Substitutions in an antibody against a DUF7662 domain-containing protein

The target, a DUF7662 domain-containing protein from Micromonosporaceae, or possibly one domain of it: MAKYDPLTDFLKRHERGEIRMSFQRLEEVLGARLPPSARYDRTWWGNTSHRTRVQAHAWLNAGWNVETVDLTRELVTFTRGRS

The starting antibody Fv: VH: EVQLVESGGGLVQPGGSLRLSCAASGFTFSAFYMNWVRQAPGKGLEWVGEIKIKKNSYTTHYAESVKGRFTISRDDSKNSLYLQMNSLKTEDTAVYYCARPNFIYDNDVYITYSEAPWGQGTTVTVSS VL: DIVMTQTPLSLSVTPGQPASISCKSSQSLVNDFGATLLNWVLQKPGQSPQRLIYEASKRLSGVPDRFSGSGSGTDFTLKISRVEAEDVGVYYCMQSLKGYTFGQGTKLEIK

Folding the sequences together gives this model.
Amino acid sequence: MAKYDPLTDFLKRHERGEIRMSFQRLEEVLGARLPPSARYDRTWWGNTSHRTRVQAHAWLNAGWNVETVDLTRELVTFTRGRS
Amino acid sequence: EVQLVESGGGLVQPGGSLRLSCAASGFTFSAFYMNWVRQAPGKGLEWVGEIKIKKNSYTTHYAESVKGRFTISRDDSKNSLYLQMNSLKTEDTAVYYCARPNFIYDNDVYITYSEAPWGQGTTVTVSS
Amino acid sequence: DIVMTQTPLSLSVTPGQPASISCKSSQSLVNDFGATLLNWVLQKPGQSPQRLIYEASKRLSGVPDRFSGSGSGTDFTLKISRVEAEDVGVYYCMQSLKGYTFGQGTKLEIK
Repeated sequence: MAKYDPLTDFLKRHERGEIRMSFQRLEEVLGARLPPSARYDRTWWGNTSHRTRVQAHAWLNAGWNVETVDLTRELVTFTRGRS
Repeated sequence: EVQLVESGGGLVQPGGSLRLSCAASGFTFSAFYMNWVRQAPGKGLEWVGEIKIKKNSYTTHYAESVKGRFTISRDDSKNSLYLQMNSLKTEDTAVYYCARPNFIYDNDVYITYSEAPWGQGTTVTVSS
Repeated sequence: DIVMTQTPLSLSVTPGQPASISCKSSQSLVNDFGATLLNWVLQKPGQSPQRLIYEASKRLSGVPDRFSGSGSGTDFTLKISRVEAEDVGVYYCMQSLKGYTFGQGTKLEIK
């Protein structure tokens, strides 16, 4: 199982809207630590289809985007549009 | 379609009791806190109380004006919210609405939605 | 014990003109997840209340974009860029951080 597959599964279970969660809660979902770059480099959270951005593929393939990230409070907001 | 439908309103004398129901459909009822809100004739909206979910042991909170007299309960297997009103006073005369929030708290996750439904309301009249 | 104070309590507006309603809370409405739990609710004559705005500035589904919310901290504003006849009713600000608390309401009428 790829490291970020649990995030894909978690997001797929939720309806359209916004999901705000702490980095700690996200690590609990993953069963693993986030890499240092997730805490120190805002670009880690980018909504990119680049082949090496496997974390972005996890939320994008679930139909969600990162809307905002707050590195100071360690919070991320995912969004999924209306349909 | 998300829907909330209240029932059980009517005419009752001061000191009496009445039980309101709110039937929910079109969403996962057990995941949401639920609220009762009322509106006296010609007045503004007034919160009555809330009930949380199973993971919070169904904890309830009430406005001071109704504490000790009103009890909120829910039955998740029937997708139903209830308001038991005892020791009714004339100032309890109002239209009573059930309301679902547009958010849930789920294991330190805050989820918001673009719908926040209200019922059509049920009228309670307390007079002699 | 969050107090919501709304001004004005009544507005009379010519169709097509803007309208603005202010709301102050007695304390911050920001939850642990950084969401500002300030809402705007409209009750049209003879109807159930309907929420227009959540999180200070976000529109609920089906709400026209002529409605906009703004503000932070304890000061919030609802604006209607061009009032239409269907916009008549009573507008409430509402906090949703600890139960619900409503402002006094602002009655919007057409001149």

Numbering runs sequentially along each chain shown. Antibody residues are marked heavy or light, and all others belong to the target. Every structure and every verdict on binding here comes from computation, not from experiment.

The site centres on a strand running from Glu18 to Met21, with the helical residues Phe10, Arg13 and Arg25 and the loop residues His14, Arg16 and Gly17 nearby. In the starting design, heavy Tyr110 and heavy Thr112 of CDR-H3 pair with that strand through backbone hydrogen bonds. Heavy Val109 rests against Phe10, Met21 and Arg25, and heavy Ile111 against His14 and Ile19, while the light chain meets Glu18 and Arg20. Each trial is made from, and compared with, the best design so far, called the reference.

Q: What happens with heavy Y110L, which trades an aromatic ring in CDR-H3 for a smaller, branched side chain?

A: The modelled interface improves greatly, and this becomes the reference. Like the tyrosine, leucine lies against Arg20 and pairs with its backbone. Nearby, heavy Thr112 shifts a hydrogen bond from Glu18 to Arg20. The smaller side chain may let the loop settle better along the strand.

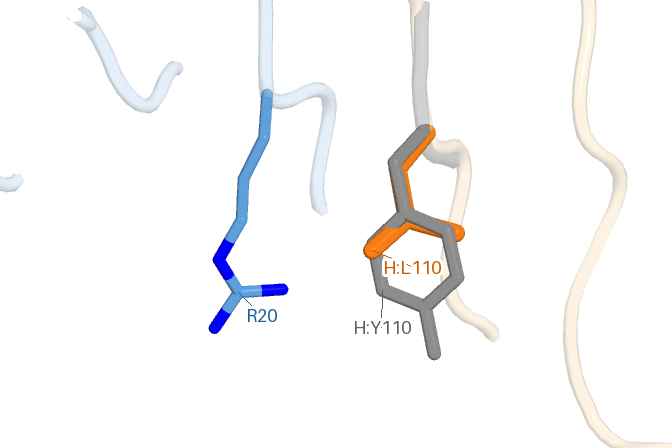
Heavy Y110L beside Arg20, with the old side chain in gray, the new one in orange and the target in blue. Here and below, any dashes link polar atoms that lie close in one sampled model; a bond that most other predictions lack is treated as absent in the text.

Q: How does the design respond to light K58L in CDR-L2?

A: The modelled interface deteriorates sharply, so the lysine stays. It forms a salt bridge with Glu18, which leucine only grazes. Removing a positive charge near Arg20 and gaining a backbone hydrogen bond between light Asp32 and Arg73 apparently cannot repay that loss.

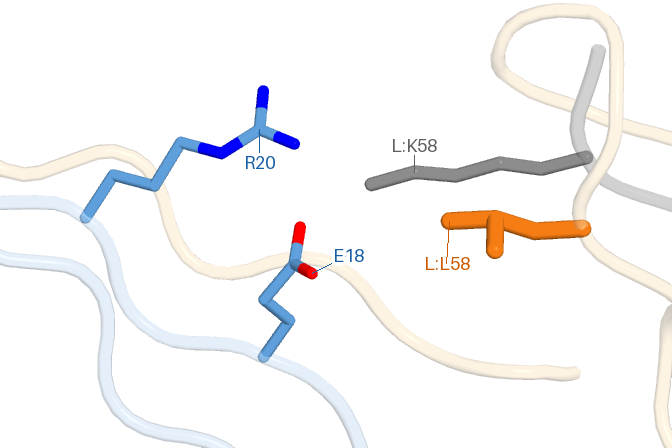
Light K58L with Glu18 and Arg20 of the target.

Q: What comes of pairing heavy T112R in CDR-H3 with light F33N in CDR-L1?

A: The pair makes the modelled interface deteriorate severely and is dropped. In the reference, heavy Thr112 hydrogen bonds to Arg20 and the Glu18 backbone, and light Phe33 leans on Arg20. The variant cannot be placed reliably on the target, so its contacts are unknown, and this trial alone cannot divide the blame.

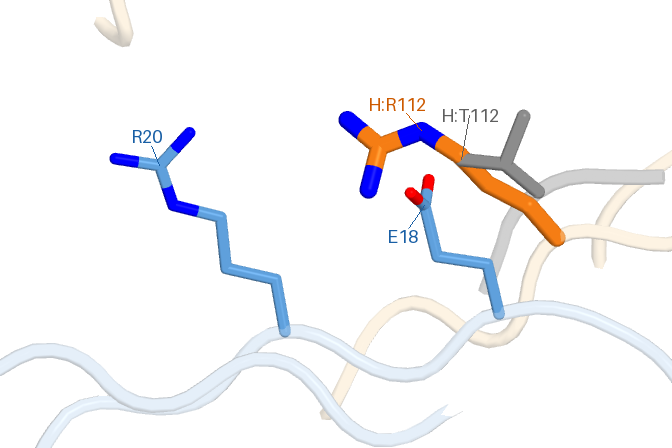
Heavy T112R near Glu18 and Arg20.

Q: Suppose heavy E115D in CDR-H3 comes with light F33L. What follows?

A: The modelled interface deteriorates, and the reference stands. Heavy Glu115 reaches Arg16 for a salt bridge, whereas aspartate, one carbon shorter, finds no lasting partner. Light Leu33 still touches Arg20, and light Ala35 now does too. The lost bridge is a plausible cause, though the substitutions are not tested apart.

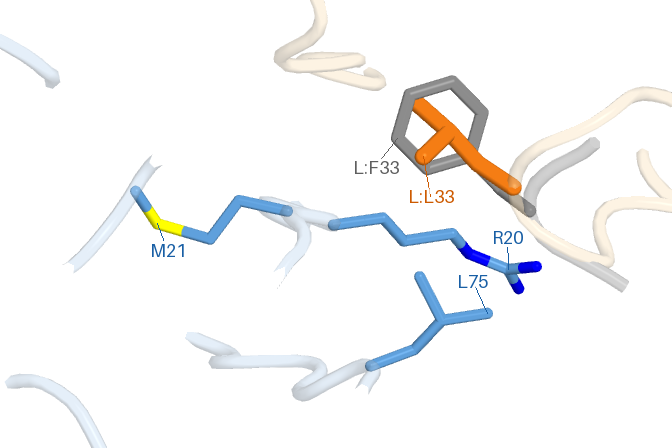
Light F33L with Arg20, Met21 and Leu75.

Q: What does light A35I, a larger hydrophobic side chain in CDR-L1, do?

A: It improves the modelled interface and is carried forward. Alanine scarcely reaches Arg20 in the reference, while isoleucine sits against it, probably using the nonpolar surface that arginine offers along its stem. Farther away, heavy Asp106 gains contact with Phe10 and a salt bridge to Arg13, although heavy Arg100 nears the similarly charged Arg16. Some of the benefit may therefore be indirect.

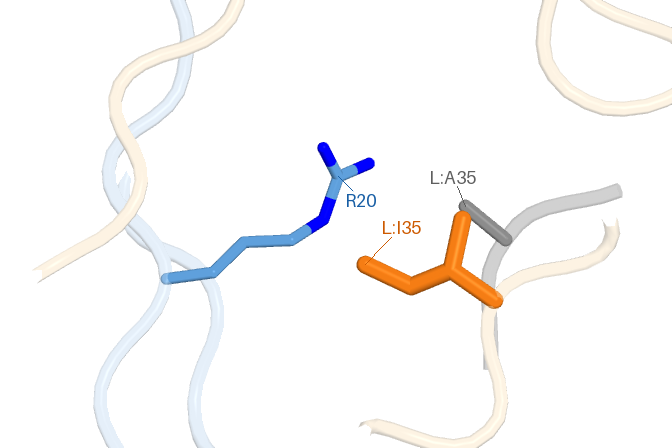
Light A35I next to Arg20.

Q: How does heavy T112R fare on its own?

A: The modelled interface deteriorates steeply, and threonine is retained. Its hydrogen bonds to Glu18 and Arg20 give way to a complex too uncertain to read. This time the substitution is isolated, and a reasonable inference is that a long, positive side chain fits poorly beside Arg20.

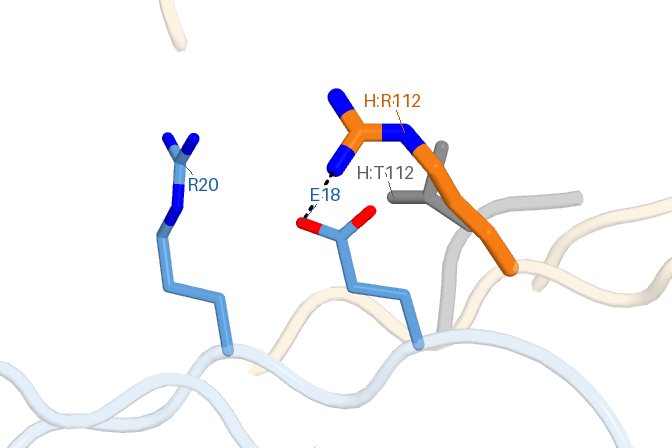
Heavy T112R shown with Glu18 and Arg20.

Q: What if light F33R is combined with the framework substitution light Y54F?

A: There is a large deterioration in the modelled interface, and neither is kept. In the reference, light Phe33 now rests on Leu75, while light Tyr54 just brushes Glu18. No dependable arrangement emerges for the variant. Arginine near Leu75 and the target's own arginines looks the likelier culprit, but that remains a guess.

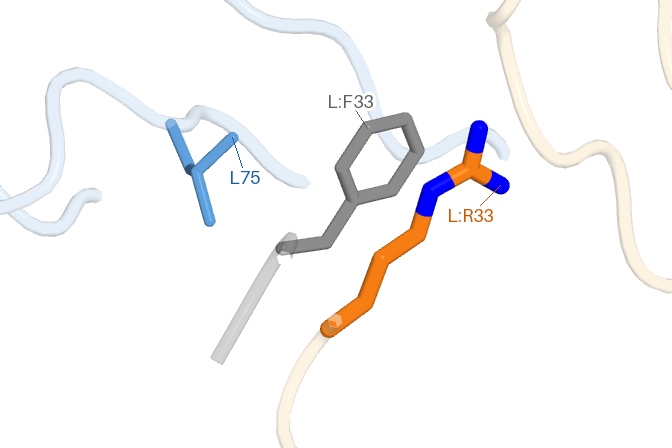
Light F33R beside Leu75.

Q: Where do heavy N107D in CDR-H3 and light F33Y take the design?

A: The modelled interface improves, and both enter the reference. Heavy Asp107 preserves the asparagine's backbone hydrogen bond to Arg25 and adds a salt bridge with Arg13, supplying charge with little change of shape. Light Tyr33 keeps the contact with Leu75 and also lies against Arg20. Either gain could matter, so the credit belongs to the pair.

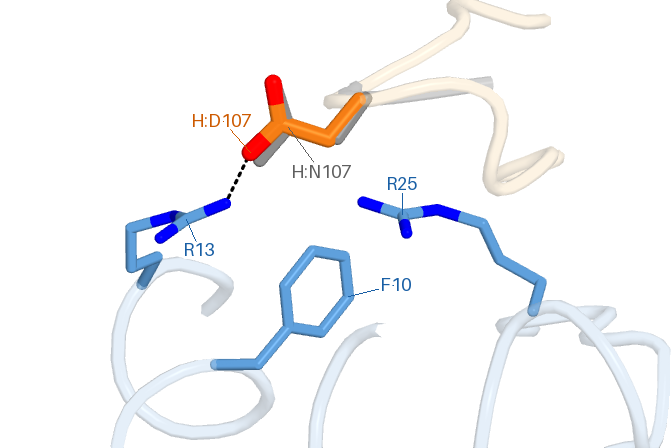
Heavy N107D with Phe10, Arg13 and Arg25.

Q: What is the effect of heavy L110Y together with light Y33H?

A: The modelled interface deteriorates badly, leaving the reference unchanged. Heavy Leu110 and light Tyr33 both touch Arg20, the latter also reaching Leu75, so these substitutions alter two neighbours of the same arginine. The variant's position is too uncertain to show what replaces those contacts. Harm from restoring heavy Tyr110 would agree with the first trial, but the histidine's share is unknown.

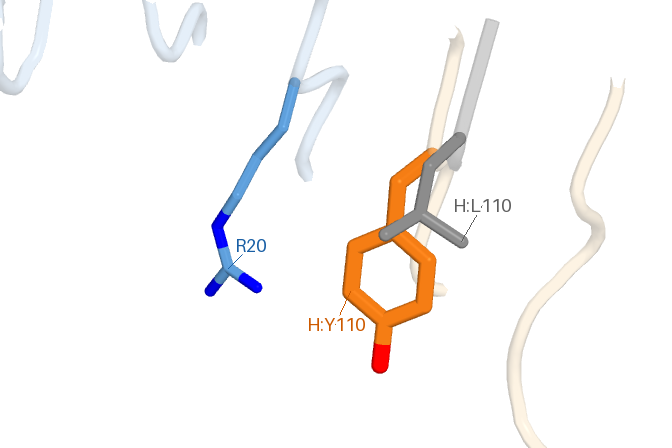
Heavy L110Y next to Arg20.

Q: And heavy L110Y together with heavy D107N?

A: Here the modelled interface deteriorates markedly, and both reversions are discarded. Heavy Tyr110 keeps the backbone pairing and contact with Arg20. Heavy Asn107 retains the backbone hydrogen bond to Arg25 and rests against it, but has no salt bridge to Arg13. Heavy Asp106, though unchanged, loses its own Arg13 bridge, its Phe10 contact and its hydrogen bond to His14. The cost seems to fall on this acidic stretch of the loop, even with the strand pairing intact.

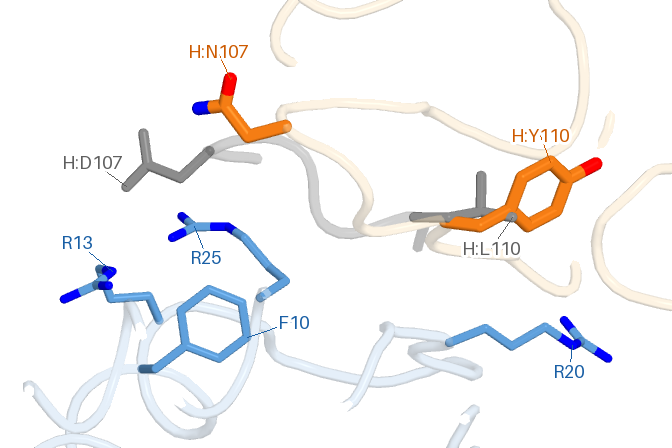
Heavy L110Y and heavy D107N with Phe10, Arg13, Arg20 and Arg25.

Q: How is heavy V109E, which adds a negative charge to CDR-H3, received?

A: The modelled interface deteriorates drastically, so valine remains. It nestles among Phe10, Met21 and Arg25, whereas the glutamate variant yields no trustworthy complex. Despite the nearby arginine, this spot is probably too hydrophobic to compensate a carboxylate for the water it must shed.

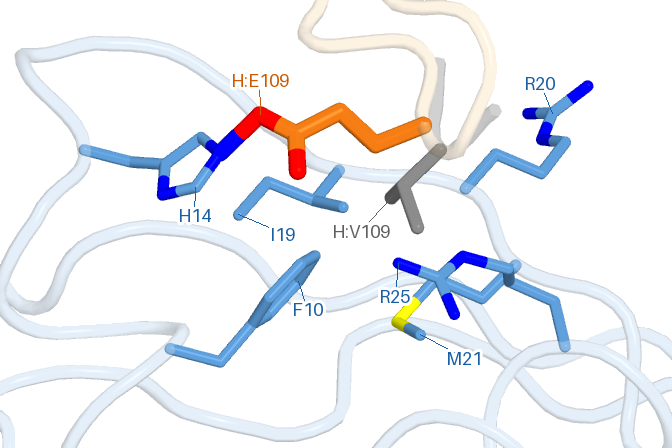
Heavy V109E among Phe10, His14, Ile19, Arg20, Met21 and Arg25.

Q: What about a negative charge in CDR-L1, through light I35D?

A: With aspartate the modelled interface deteriorates greatly, and isoleucine stays. Light Ile35 lies against Arg20, so one might imagine a salt bridge here, yet the variant finds no convincing placement. Isoleucine outperforms both alanine and aspartate, which suggests that this position needs nonpolar bulk.

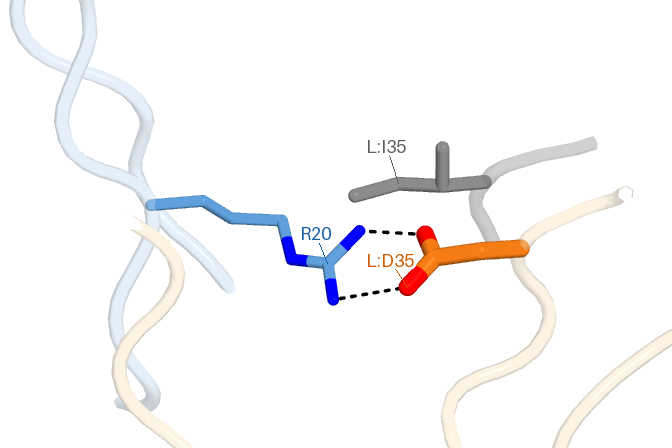
Light I35D beside Arg20.

Q: What results from heavy D107K combined with light E55I in CDR-L2?

A: A severe deterioration of the modelled interface results, and the reference holds. Heavy Asp107 forms a salt bridge with Arg13, and light Glu55 with Arg20, despite sitting near the negative Glu18. The substitutions reverse one charge and erase the other. Either could plausibly hurt, but the variant's structure is too doubtful to trace new contacts.

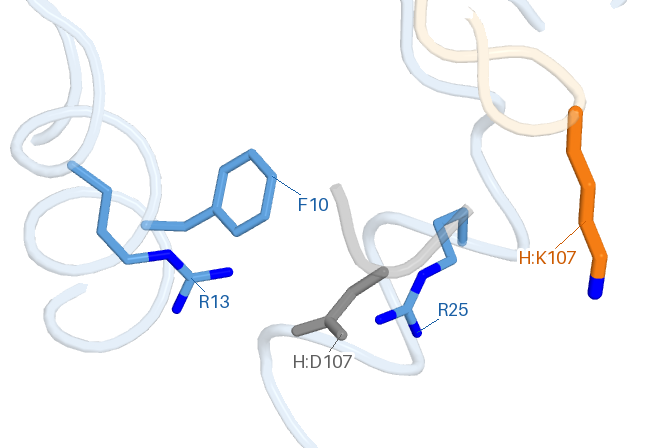
Heavy D107K with Phe10, Arg13 and Arg25, the variant overlaid on the earlier design's pose.

Q: How do heavy Y113A in CDR-H3 and light Y33N perform together?

A: The modelled interface deteriorates sharply, and both tyrosines are kept. Heavy Tyr113 covers Arg16 and Gly17, while light Tyr33 spans Arg20 and Leu75. The smaller replacements presumably offer too little surface, although there is no reliable complex to inspect and their effects cannot be separated.

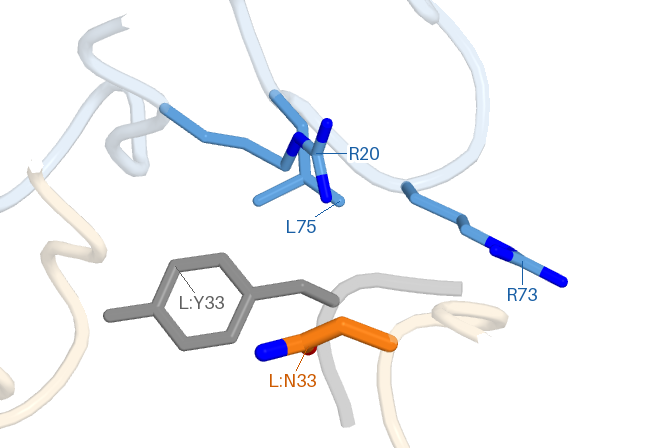
Light Y33N with Arg20, Arg73 and Leu75.

Q: What does heavy D106L, exchanging an acid in CDR-H3 for a hydrophobic residue, bring?

A: It makes the modelled interface deteriorate by a wide margin and is not adopted. Aspartate touches Phe10 and His14, hydrogen bonds to His14 and forms a salt bridge with Arg13. Leucine merely skims His14. A new salt bridge between light Lys58 and Glu67 does not rescue the design. The carboxylate's polar bonds may be what holds this part of the loop against the target.

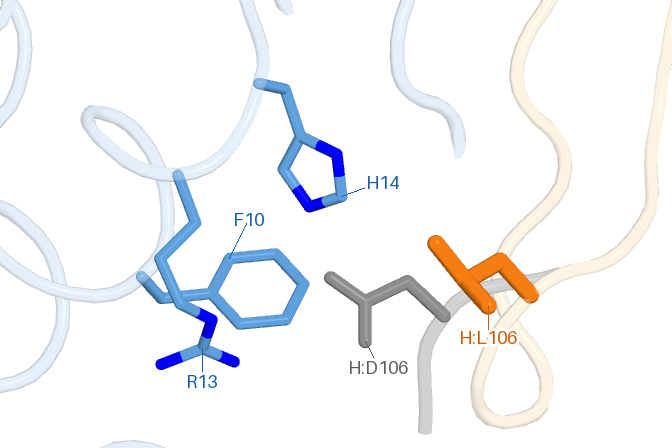
Heavy D106L with Phe10, Arg13 and His14.

Q: What happens when heavy Y113N is the only substitution?

A: The modelled interface deteriorates strongly, so the reference keeps its tyrosine. The ring lies over Arg16 and Gly17, and with asparagine the antibody cannot be positioned with any certainty. Glycine leaves the backbone exposed, and a broad ring probably covers it and the adjacent arginine as a small side chain cannot. That reading also fits the earlier alanine variant.

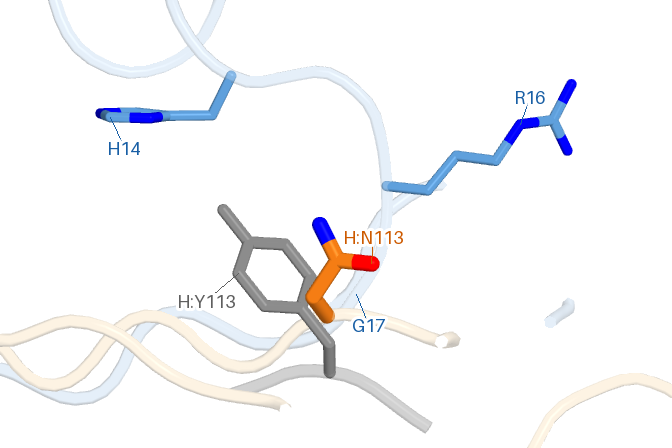
Heavy Y113N near His14, Arg16 and Gly17.

Q: How does heavy L110F, from one hydrophobic side chain to another, turn out?

A: The modelled interface deteriorates greatly, and leucine is retained. Phenylalanine preserves the backbone pairing and contact with Arg20, so the local contacts do not explain the result. Elsewhere, heavy Asp106 loses its hold on Phe10 and His14. Since tyrosine also trails leucine, ring bulk seems a likelier problem than the hydroxyl, perhaps because it shifts the loop.

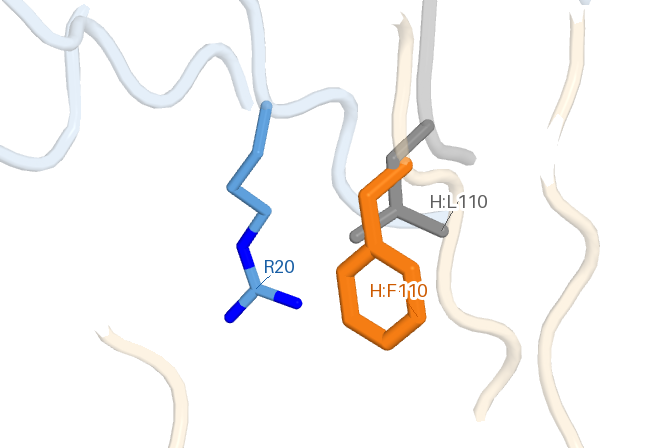
Heavy L110F beside Arg20.

The best design overall carries heavy N107D, heavy Y110L, light F33Y and light A35I. Its modelled interface is greatly improved over the start and is predicted with confidence.

Its sequence: VH: EVQLVESGGGLVQPGGSLRLSCAASGFTFSAFYMNWVRQAPGKGLEWVGEIKIKKNSYTTHYAESVKGRFTISRDDSKNSLYLQMNSLKTEDTAVYYCARPNFIYDDDVLITYSEAPWGQGTTVTVSS VL: DIVMTQTPLSLSVTPGQPASISCKSSQSLVNDYGITLLNWVLQKPGQSPQRLIYEASKRLSGVPDRFSGSGSGTDFTLKISRVEAEDVGVYYCMQSLKGYTFGQGTKLEIK

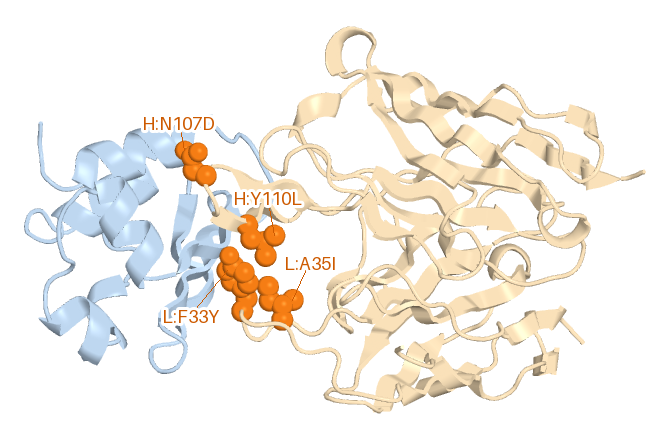
The whole final complex, with the target in pale blue, the antibody in pale orange and the side chains that differ from the start as orange spheres.

For this target, the predictions favor a CDR-H3 that pairs with the backbone of Glu18 and Arg20, using leucine at heavy 110 and a small polar threonine at heavy 112. Hydrophobic heavy Val109 meets Phe10 and Met21, and the ring of heavy Tyr113 covers Arg16 and Gly17. Heavy Ile111 adds contact with His14 and Ile19, though no trial tests it. From the light chain, Arg20 is best met by nonpolar bulk at light 35. An aromatic ring at light 33 also appears suitable, although that position only ever changes alongside another.

Charges are favored where they have a specific partner: heavy Asp106 with Arg13, and light Lys58 with Glu18. Paired substitutions give less direct support for heavy Asp107 with Arg13, heavy Glu115 with Arg16 and light Glu55 with Arg20. Although the site is rich in arginine, the predictions argue against acids at heavy 109 and light 35. They also disfavor tyrosine or phenylalanine at heavy 110, arginine at heavy 112, a small side chain at heavy 113, and leucine in place of the charge at heavy 106 or light 58.